The target is the Gll0240 protein from Gloeobacter: MSAANHRILCTALAAALSLAACGAPKYQPNNRTLPVSKAEYGERWPLAVQSGALDCPLPGAVVLKADGKTYALNGTAESTAKYQLVDGILTANPSGGKVDSQTKIALLQPLVDAGLQLCTD

The starting binder is a nanobody, numbered sequentially along its chain: DVQLVESGGGLVQPGGSLRLSCAASESIFGKRPMAWYRQGPGEQRELVAVILSPRYIYYADSVKGRFTISRDNAKNMVYLLMSNLRPEDTAVYYCNRDGWPPWGQGTQVTVSS

The predicted pose of the binder on its target:
Amino acid sequence: MSAANHRILCTALAAALSLAACGAPKYQPNNRTLPVSKAEYGERWPLAVQSGALDCPLPGAVVLKADGKTYALNGTAESTAKYQLVDGILTANPSGGKVDSQTKIALLQPLVDAGLQLCTD
Amino acid sequence: DVQLVESGGGLVQPGGSLRLSCAASESIFGKRPMAWYRQGPGEQRELVAVILSPRYIYYADSVKGRFTISRDNAKNMVYLLMSNLRPEDTAVYYCNRDGWPPWGQGTQVTVSS
Repeated sequence: MSAANHRILCTALAAALSLAACGAPKYQPNNRTLPVSKAEYGERWPLAVQSGALDCPLPGAVVLKADGKTYALNGTAESTAKYQLVDGILTANPSGGKVDSQTKIALLQPLVDAGLQLCTD
Repeated sequence: DVQLVESGGGLVQPGGSLRLSCAASESIFGKRPMAWYRQGPGEQRELVAVILSPRYIYYADSVKGRFTISRDNAKNMVYLLMSNLRPEDTAVYYCNRDGWPPWGQGTQVTVSS
């Protein structure tokens, strides 16, 4: 049906190291995580944990692995219901209650942007 | 503020097709995921499909092979082509940028035998 999305043709051309031109499946999770830390991010670090690893387990779902837990960093990850809510480890949220989405977007944007790099070419 | 308007829903018979559209009021599509969600009667909203780019798409298992998500960043549009519809696909369908409030009014899809 969507023939453009199932381009199975692998080109033998060495086109600038971009080998994903074939009609591969629409998505395969990459196996890479990205270490991140408070030391690296400085004052923009929004979390009570000192470090963790970013991952993109689903297209557009950014998570942080820290202290043996996996936290949803954006709404796409939250909506899967597979991950811990980040609200309780935001340093701006000492009560540990729910935090509104506008606040989470503002605090988490640098980490989400970095995590999204794991999902795209 | 981003405003999301869903359209294209309706009443169809099982096995039928519908194409849903989502218009956004701001040009924010190129760097953020866009998704379709649905909420059936008395149910929690569930993720249906997510698109970040043409090469990075997720489908819930219940819709794989029947639904196709796409986006047009120049027009700030997201689409959901639904084929081979079943009664269990009956729901209000919502599009959303990051899976976070606010939500639009949604568009009702009813598949009735």

All structures and outcomes here come from computation, and no affinity has been measured.

## Mutant 1

What does P33Y/W100N do to the starting binder?

Result: It is predicted to bind far more weakly, and no reliable pose emerges. Originally, binder P33 rests on target G60, while W100 in CDR3 lies against target N74, G75, E78, S101, K104 and I105. Asparagine probably cannot cover that surface, though the bulky tyrosine may also interfere. The start remains the working design.

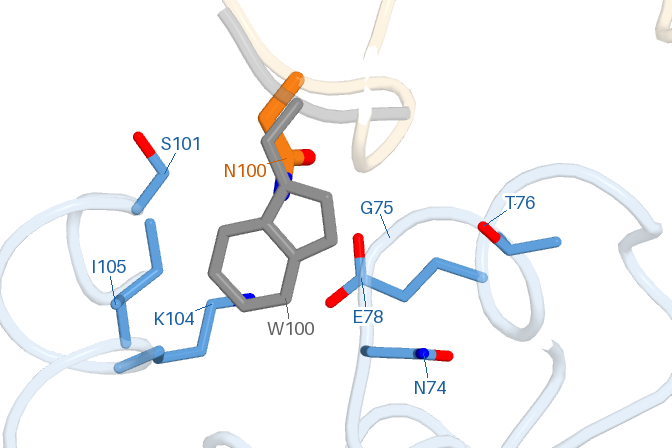
W100N overlaid on the earlier pose near target N74, E78 and I105, with the old side chain gray, the new orange and target residues blue. Throughout, dashed lines are the polar contacts of just the one model drawn; the text goes by what most predictions agree on, which may be fewer bonds.

## Mutant 2

How does G99K/P101L in CDR3 compare?

Result: Computed binding goes up sharply. Glycine only grazes target G75 and T76, whereas lysine lies along G75 and S79 and forms a salt bridge with E78. Leucine gives up proline's backbone hydrogen bond to target S101 and just brushes I105. The added lysine contacts are a plausible cause, but both replacements also alter loop flexibility. Both enter the working design.

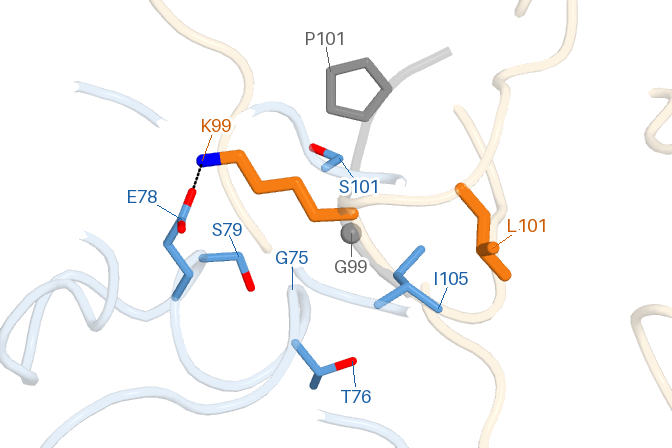
G99K/P101L near target G75, E78, S79 and I105.

## Mutant 3

What follows from R32N/S53M/Y58N?

Result: The calculation strongly disfavors it. In CDR2, methionine trades serine's hydrogen bond to target D121 for contact with T120, and N58 touches target P59 where tyrosine lay on L58. Binder position 32 is marginal before and after. Losing the polar bond or the aromatic ring could explain the drop. The working design stands.

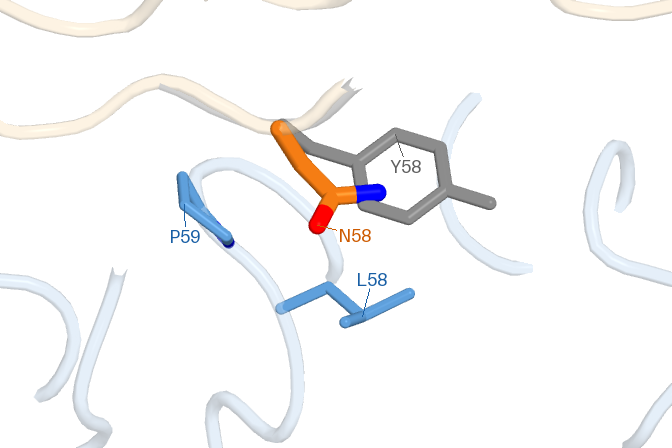
Y58N beside target L58 and P59, with the old binder overlaid on the new pose.

## Mutant 4

How does the conservative set I57L/R97K/W100Y fare?

Result: It comes out far behind in the prediction, with no dependable pose. Binder I57 only skims target P59, and R97 makes a backbone hydrogen bond to T76. W100 now also reaches target L73 and L108 and hydrogen-bonds to E78. Tyrosine's smaller ring may not reproduce that fit. Nothing is kept.

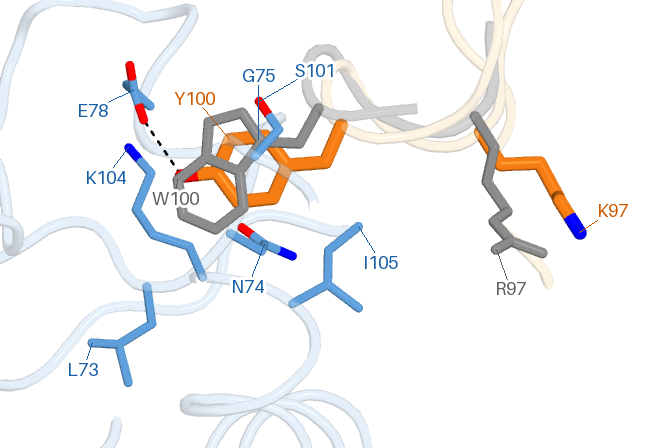
W100Y/R97K near target L73, E78, K104 and I105.

## Mutant 5

What happens with R97A/L101R?

Result: Computed binding is essentially unchanged. Alanine retains only slight contact with target T76, and binder D98 loses its hydrogen bonds there, while R101 leans on target I105 more than leucine does. Either these changes offset each other or both positions are tolerant. The working design stays.

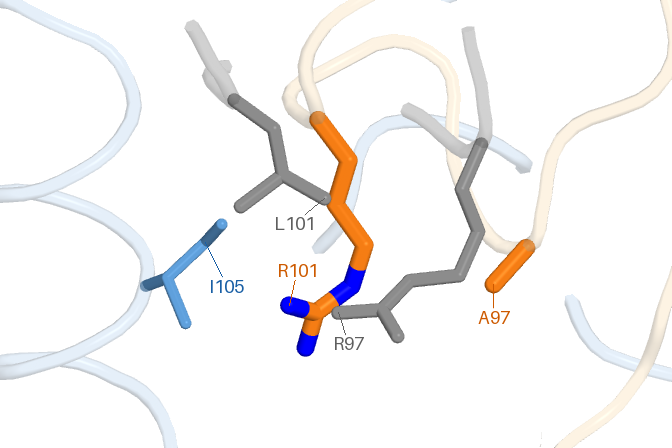
L101R/R97A beside target I105.

## Mutant 6

What is the effect of Y56V/Y58F in CDR2?

Result: The pair is expected to hurt. Valine keeps tyrosine's contact with target P59 but loses C119. Phenylalanine still covers target L58 and adds P59, while binder R97 and D98 each lose a hydrogen bond to T76. The contacts do not single out a cause, and both tyrosines stay.

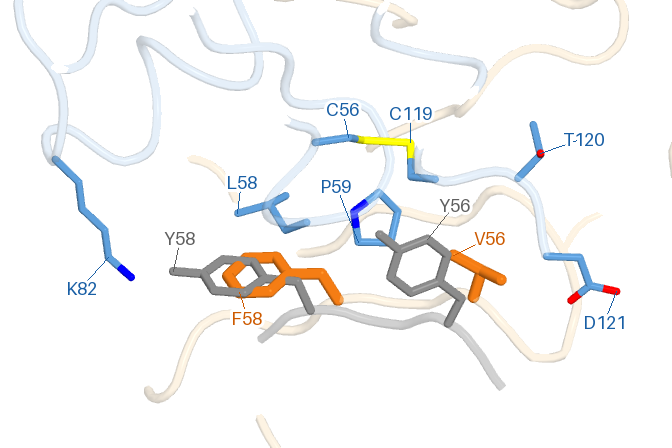
Y56V/Y58F near target L58, P59 and C119.

## Mutant 7

Where does S53H/W100Q land?

Result: Far behind in the prediction. Histidine loses serine's hydrogen bond to target D121 and finds no lasting partner. Of tryptophan's broad footprint, glutamine keeps only target I105, adding a backbone hydrogen bond to Q102. The binder shifts position, suggesting that the large ring helps seat it. The mutant is dropped.

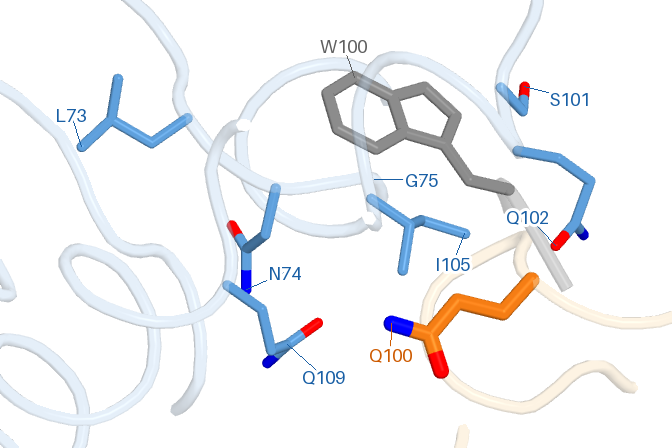
W100Q near target N74, Q102 and I105.

## Mutant 8

How does the binder respond to Y58H/K99I?

Result: It is predicted to bind much more weakly. Isoleucine still touches target G75 and S79, but sets a hydrocarbon against E78 where lysine offers a salt bridge, which may be costly. The smaller, more polar H58 keeps target L58 and adds P59, so its share is unclear. Neither is retained.

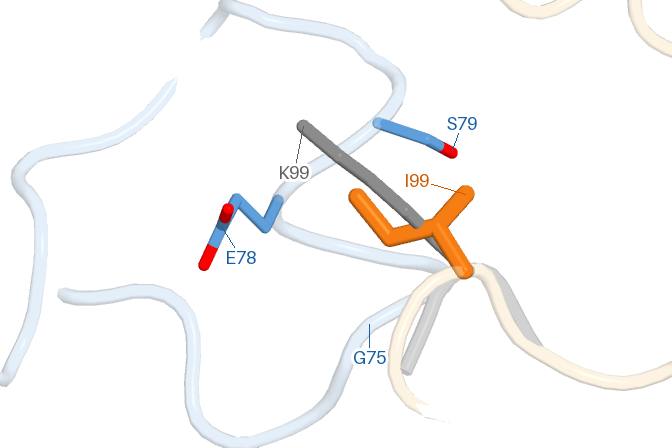
K99I near target G75, E78 and S79, with the old binder overlaid on the new pose.

## Mutant 9

What comes of R32H/V50I?

Result: The calculation favors it. Isoleucine, one carbon larger than valine, keeps target P59 and reaches T76. Nearby, binder L47 gains contact with target T80 and L52 with P59. H32 loses arginine's faint touch on target L116. Fuller nonpolar packing is the likely benefit, although the replacements are not tested separately. This becomes the working design.

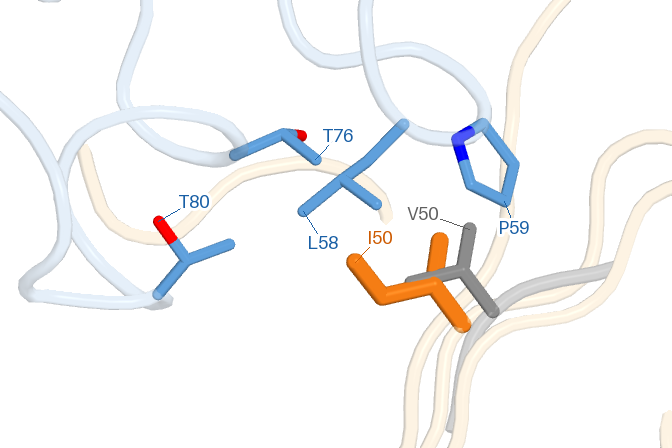
V50I near target P59, T76 and T80.

## Mutant 10

What does L52Y/L101M change?

Result: Computed binding falls steeply, and no credible pose is found. Binder L52 sits against target P59 and C119, where a rigid tyrosine ring may not fit. L101 only brushes target Q102 and I105, and mutant 5 suggests some tolerance there, making position 52 the likelier problem. Both leucines stay.

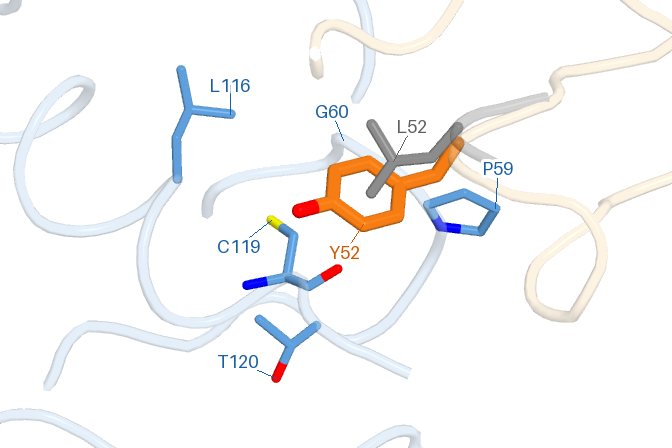
L52Y overlaid on the earlier pose near target P59, G60 and C119.

## Mutant 11

How does G30S/M34V/Y56N perform?

Result: It comes out ahead in the prediction. Binder positions 30 and 34 in CDR1 make no lasting target contact in either form. Y56 hydrogen-bonds to the backbone of target C56 and touches L58, P59, C119, T120 and D121, whereas asparagine keeps only P59. The contacts do not explain the gain, which might arise from loop shape. All three join the working design.

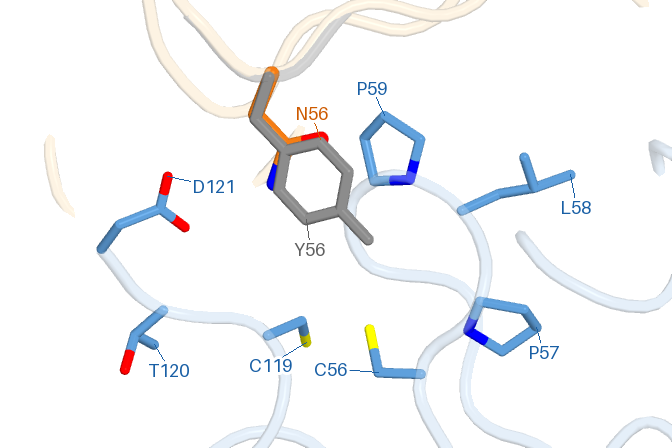
Y56N near target C56, P59, C119 and D121.

## Mutant 12

What about N56W/K99N?

Result: Predicted binding holds about level. Tryptophan extends from target P59 to C56, L58 and C119. N99 keeps target G75 and S79 but loses the salt bridge to E78. The added packing may compensate, or a neutral polar group may suffice here; either way, the bridge appears dispensable in this combination. The working design is unchanged.

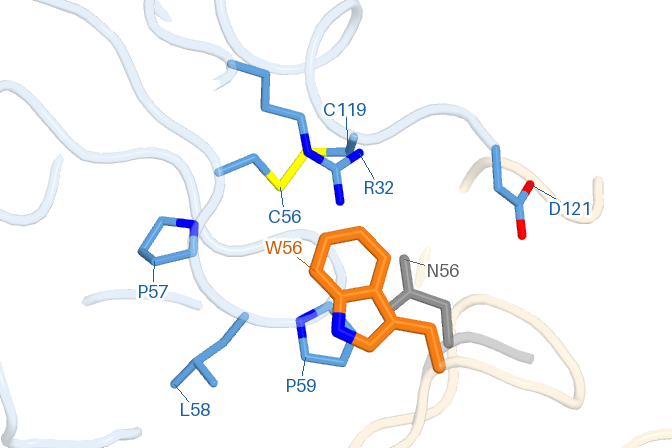
N56W near target C56, L58, P59 and C119.

## Mutant 13

What is predicted for I50V/K99I/W100G?

Result: The set is expected to hurt badly, and yields no trustworthy pose. It shortens the side chain touching target P59 and T76, removes the charge facing E78, and deletes the ring spanning L73 to L108. The ring is probably the greatest loss, but any of these could contribute. None carries forward.

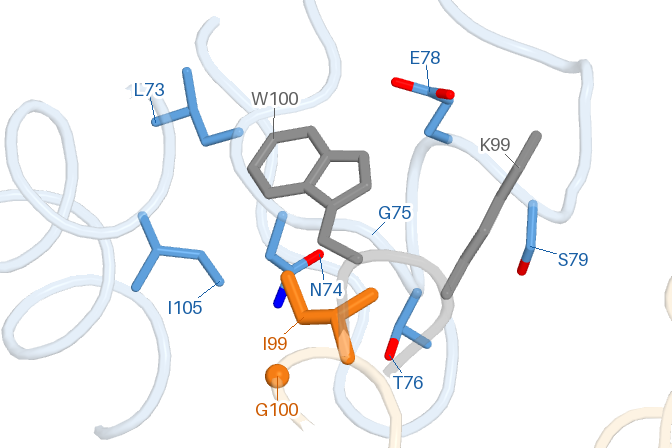
W100G/K99I overlaid on the earlier pose near target L73, E78, S79 and I105.

## Mutant 14

How does D98H/W100Y in CDR3 turn out?

Result: It is heavily disfavored by the calculation, with no settled pose. Binder D98 hydrogen-bonds to the backbone of target G75 and T76, a role well suited to a compact carboxylate and probably less so to histidine. Tyrosine again replaces the tryptophan bonded to target E78, so the two effects cannot be separated. The working design stands.

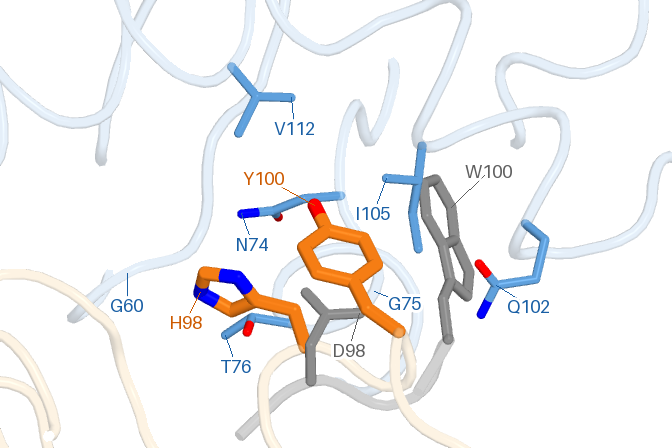
W100Y/D98H near target N74, G75, T76 and I105.

## Mutant 15

What does L52I/K99D do?

Result: Computed binding goes down a long way. Isoleucine keeps target P59 but exchanges C119 for G60. Aspartate leaves lysine's site at target G75, E78 and S79 and touches I105 instead, plausibly repelled by E78. Framework L47 also loses target S79 and T80. The mutant is set aside.

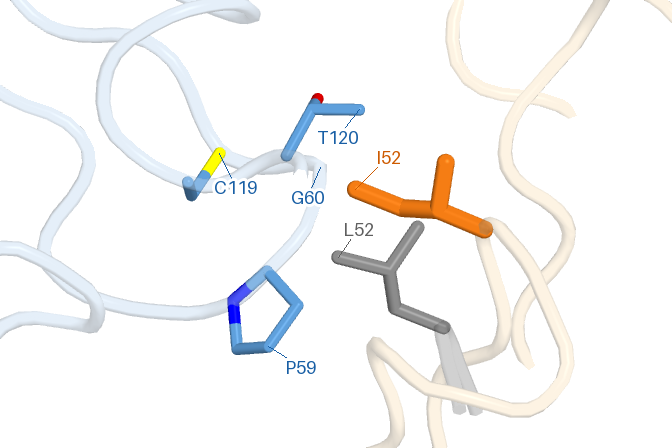
L52I near target P59, G60 and C119.

## Mutant 16

How does P33D/Y58Q/K99L compare?

Result: It is predicted to bind far more weakly and has no convincing pose. A charge replaces the proline on target G60, glutamine replaces the ring on L58, P59 and K82, and leucine cannot pair with E78. Each could contribute, and none is kept.

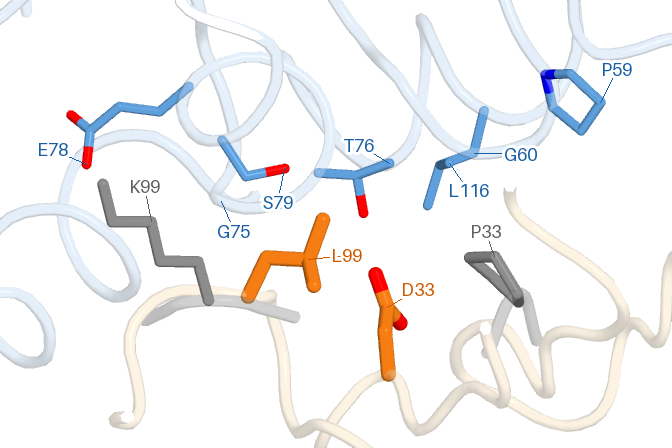
K99L/P33D near target G60, G75, E78 and S79.

## What the predictions favor

The best design is mutant 11, carrying G30S/R32H/M34V/V50I/Y56N/G99K/P101L, and it is predicted to bind far more tightly than the start: DVQLVESGGGLVQPGGSLRLSCAASESIFSKHPVAWYRQGPGEQRELVAIILSPRNIYYADSVKGRFTISRDNAKNMVYLLMSNLRPEDTAVYYCNRDKWLPWGQGTQVTVSS

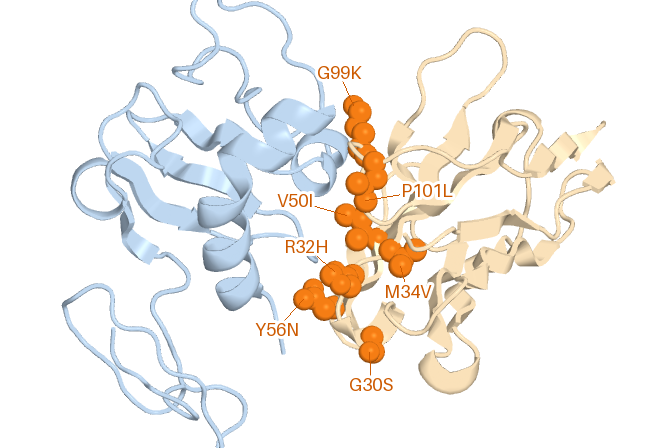
The final complex, with the target pale blue, the binder pale orange and side chains that differ from the start as orange spheres.

In CDR3, the predictions favor tryptophan at 100, spread across target L73 to G75, E78, S101, K104, I105 and L108. Every mutant lacking it falls far behind, though each has other replacements too. Beside it, they favor D98 for hydrogen bonds to target G75 and T76, and lysine at 99 facing E78. Asparagine at 99 is tolerated alongside W56, while mutants with a hydrophobic or acidic side chain there fare poorly.

Around target L58, P59, G60 and C119, the predictions favor close packing from binder P33, I50, L52 and Y58, with framework Y37 and L47 lying against the target helix at S79. Binder positions 56, 97 and 101 appear more adaptable, and extra contacts at 56 do not guarantee a gain. The calculations argue against shrinking W100, placing a negative charge next to target E78, or reshaping the side chains at binder positions 33, 52 and 58.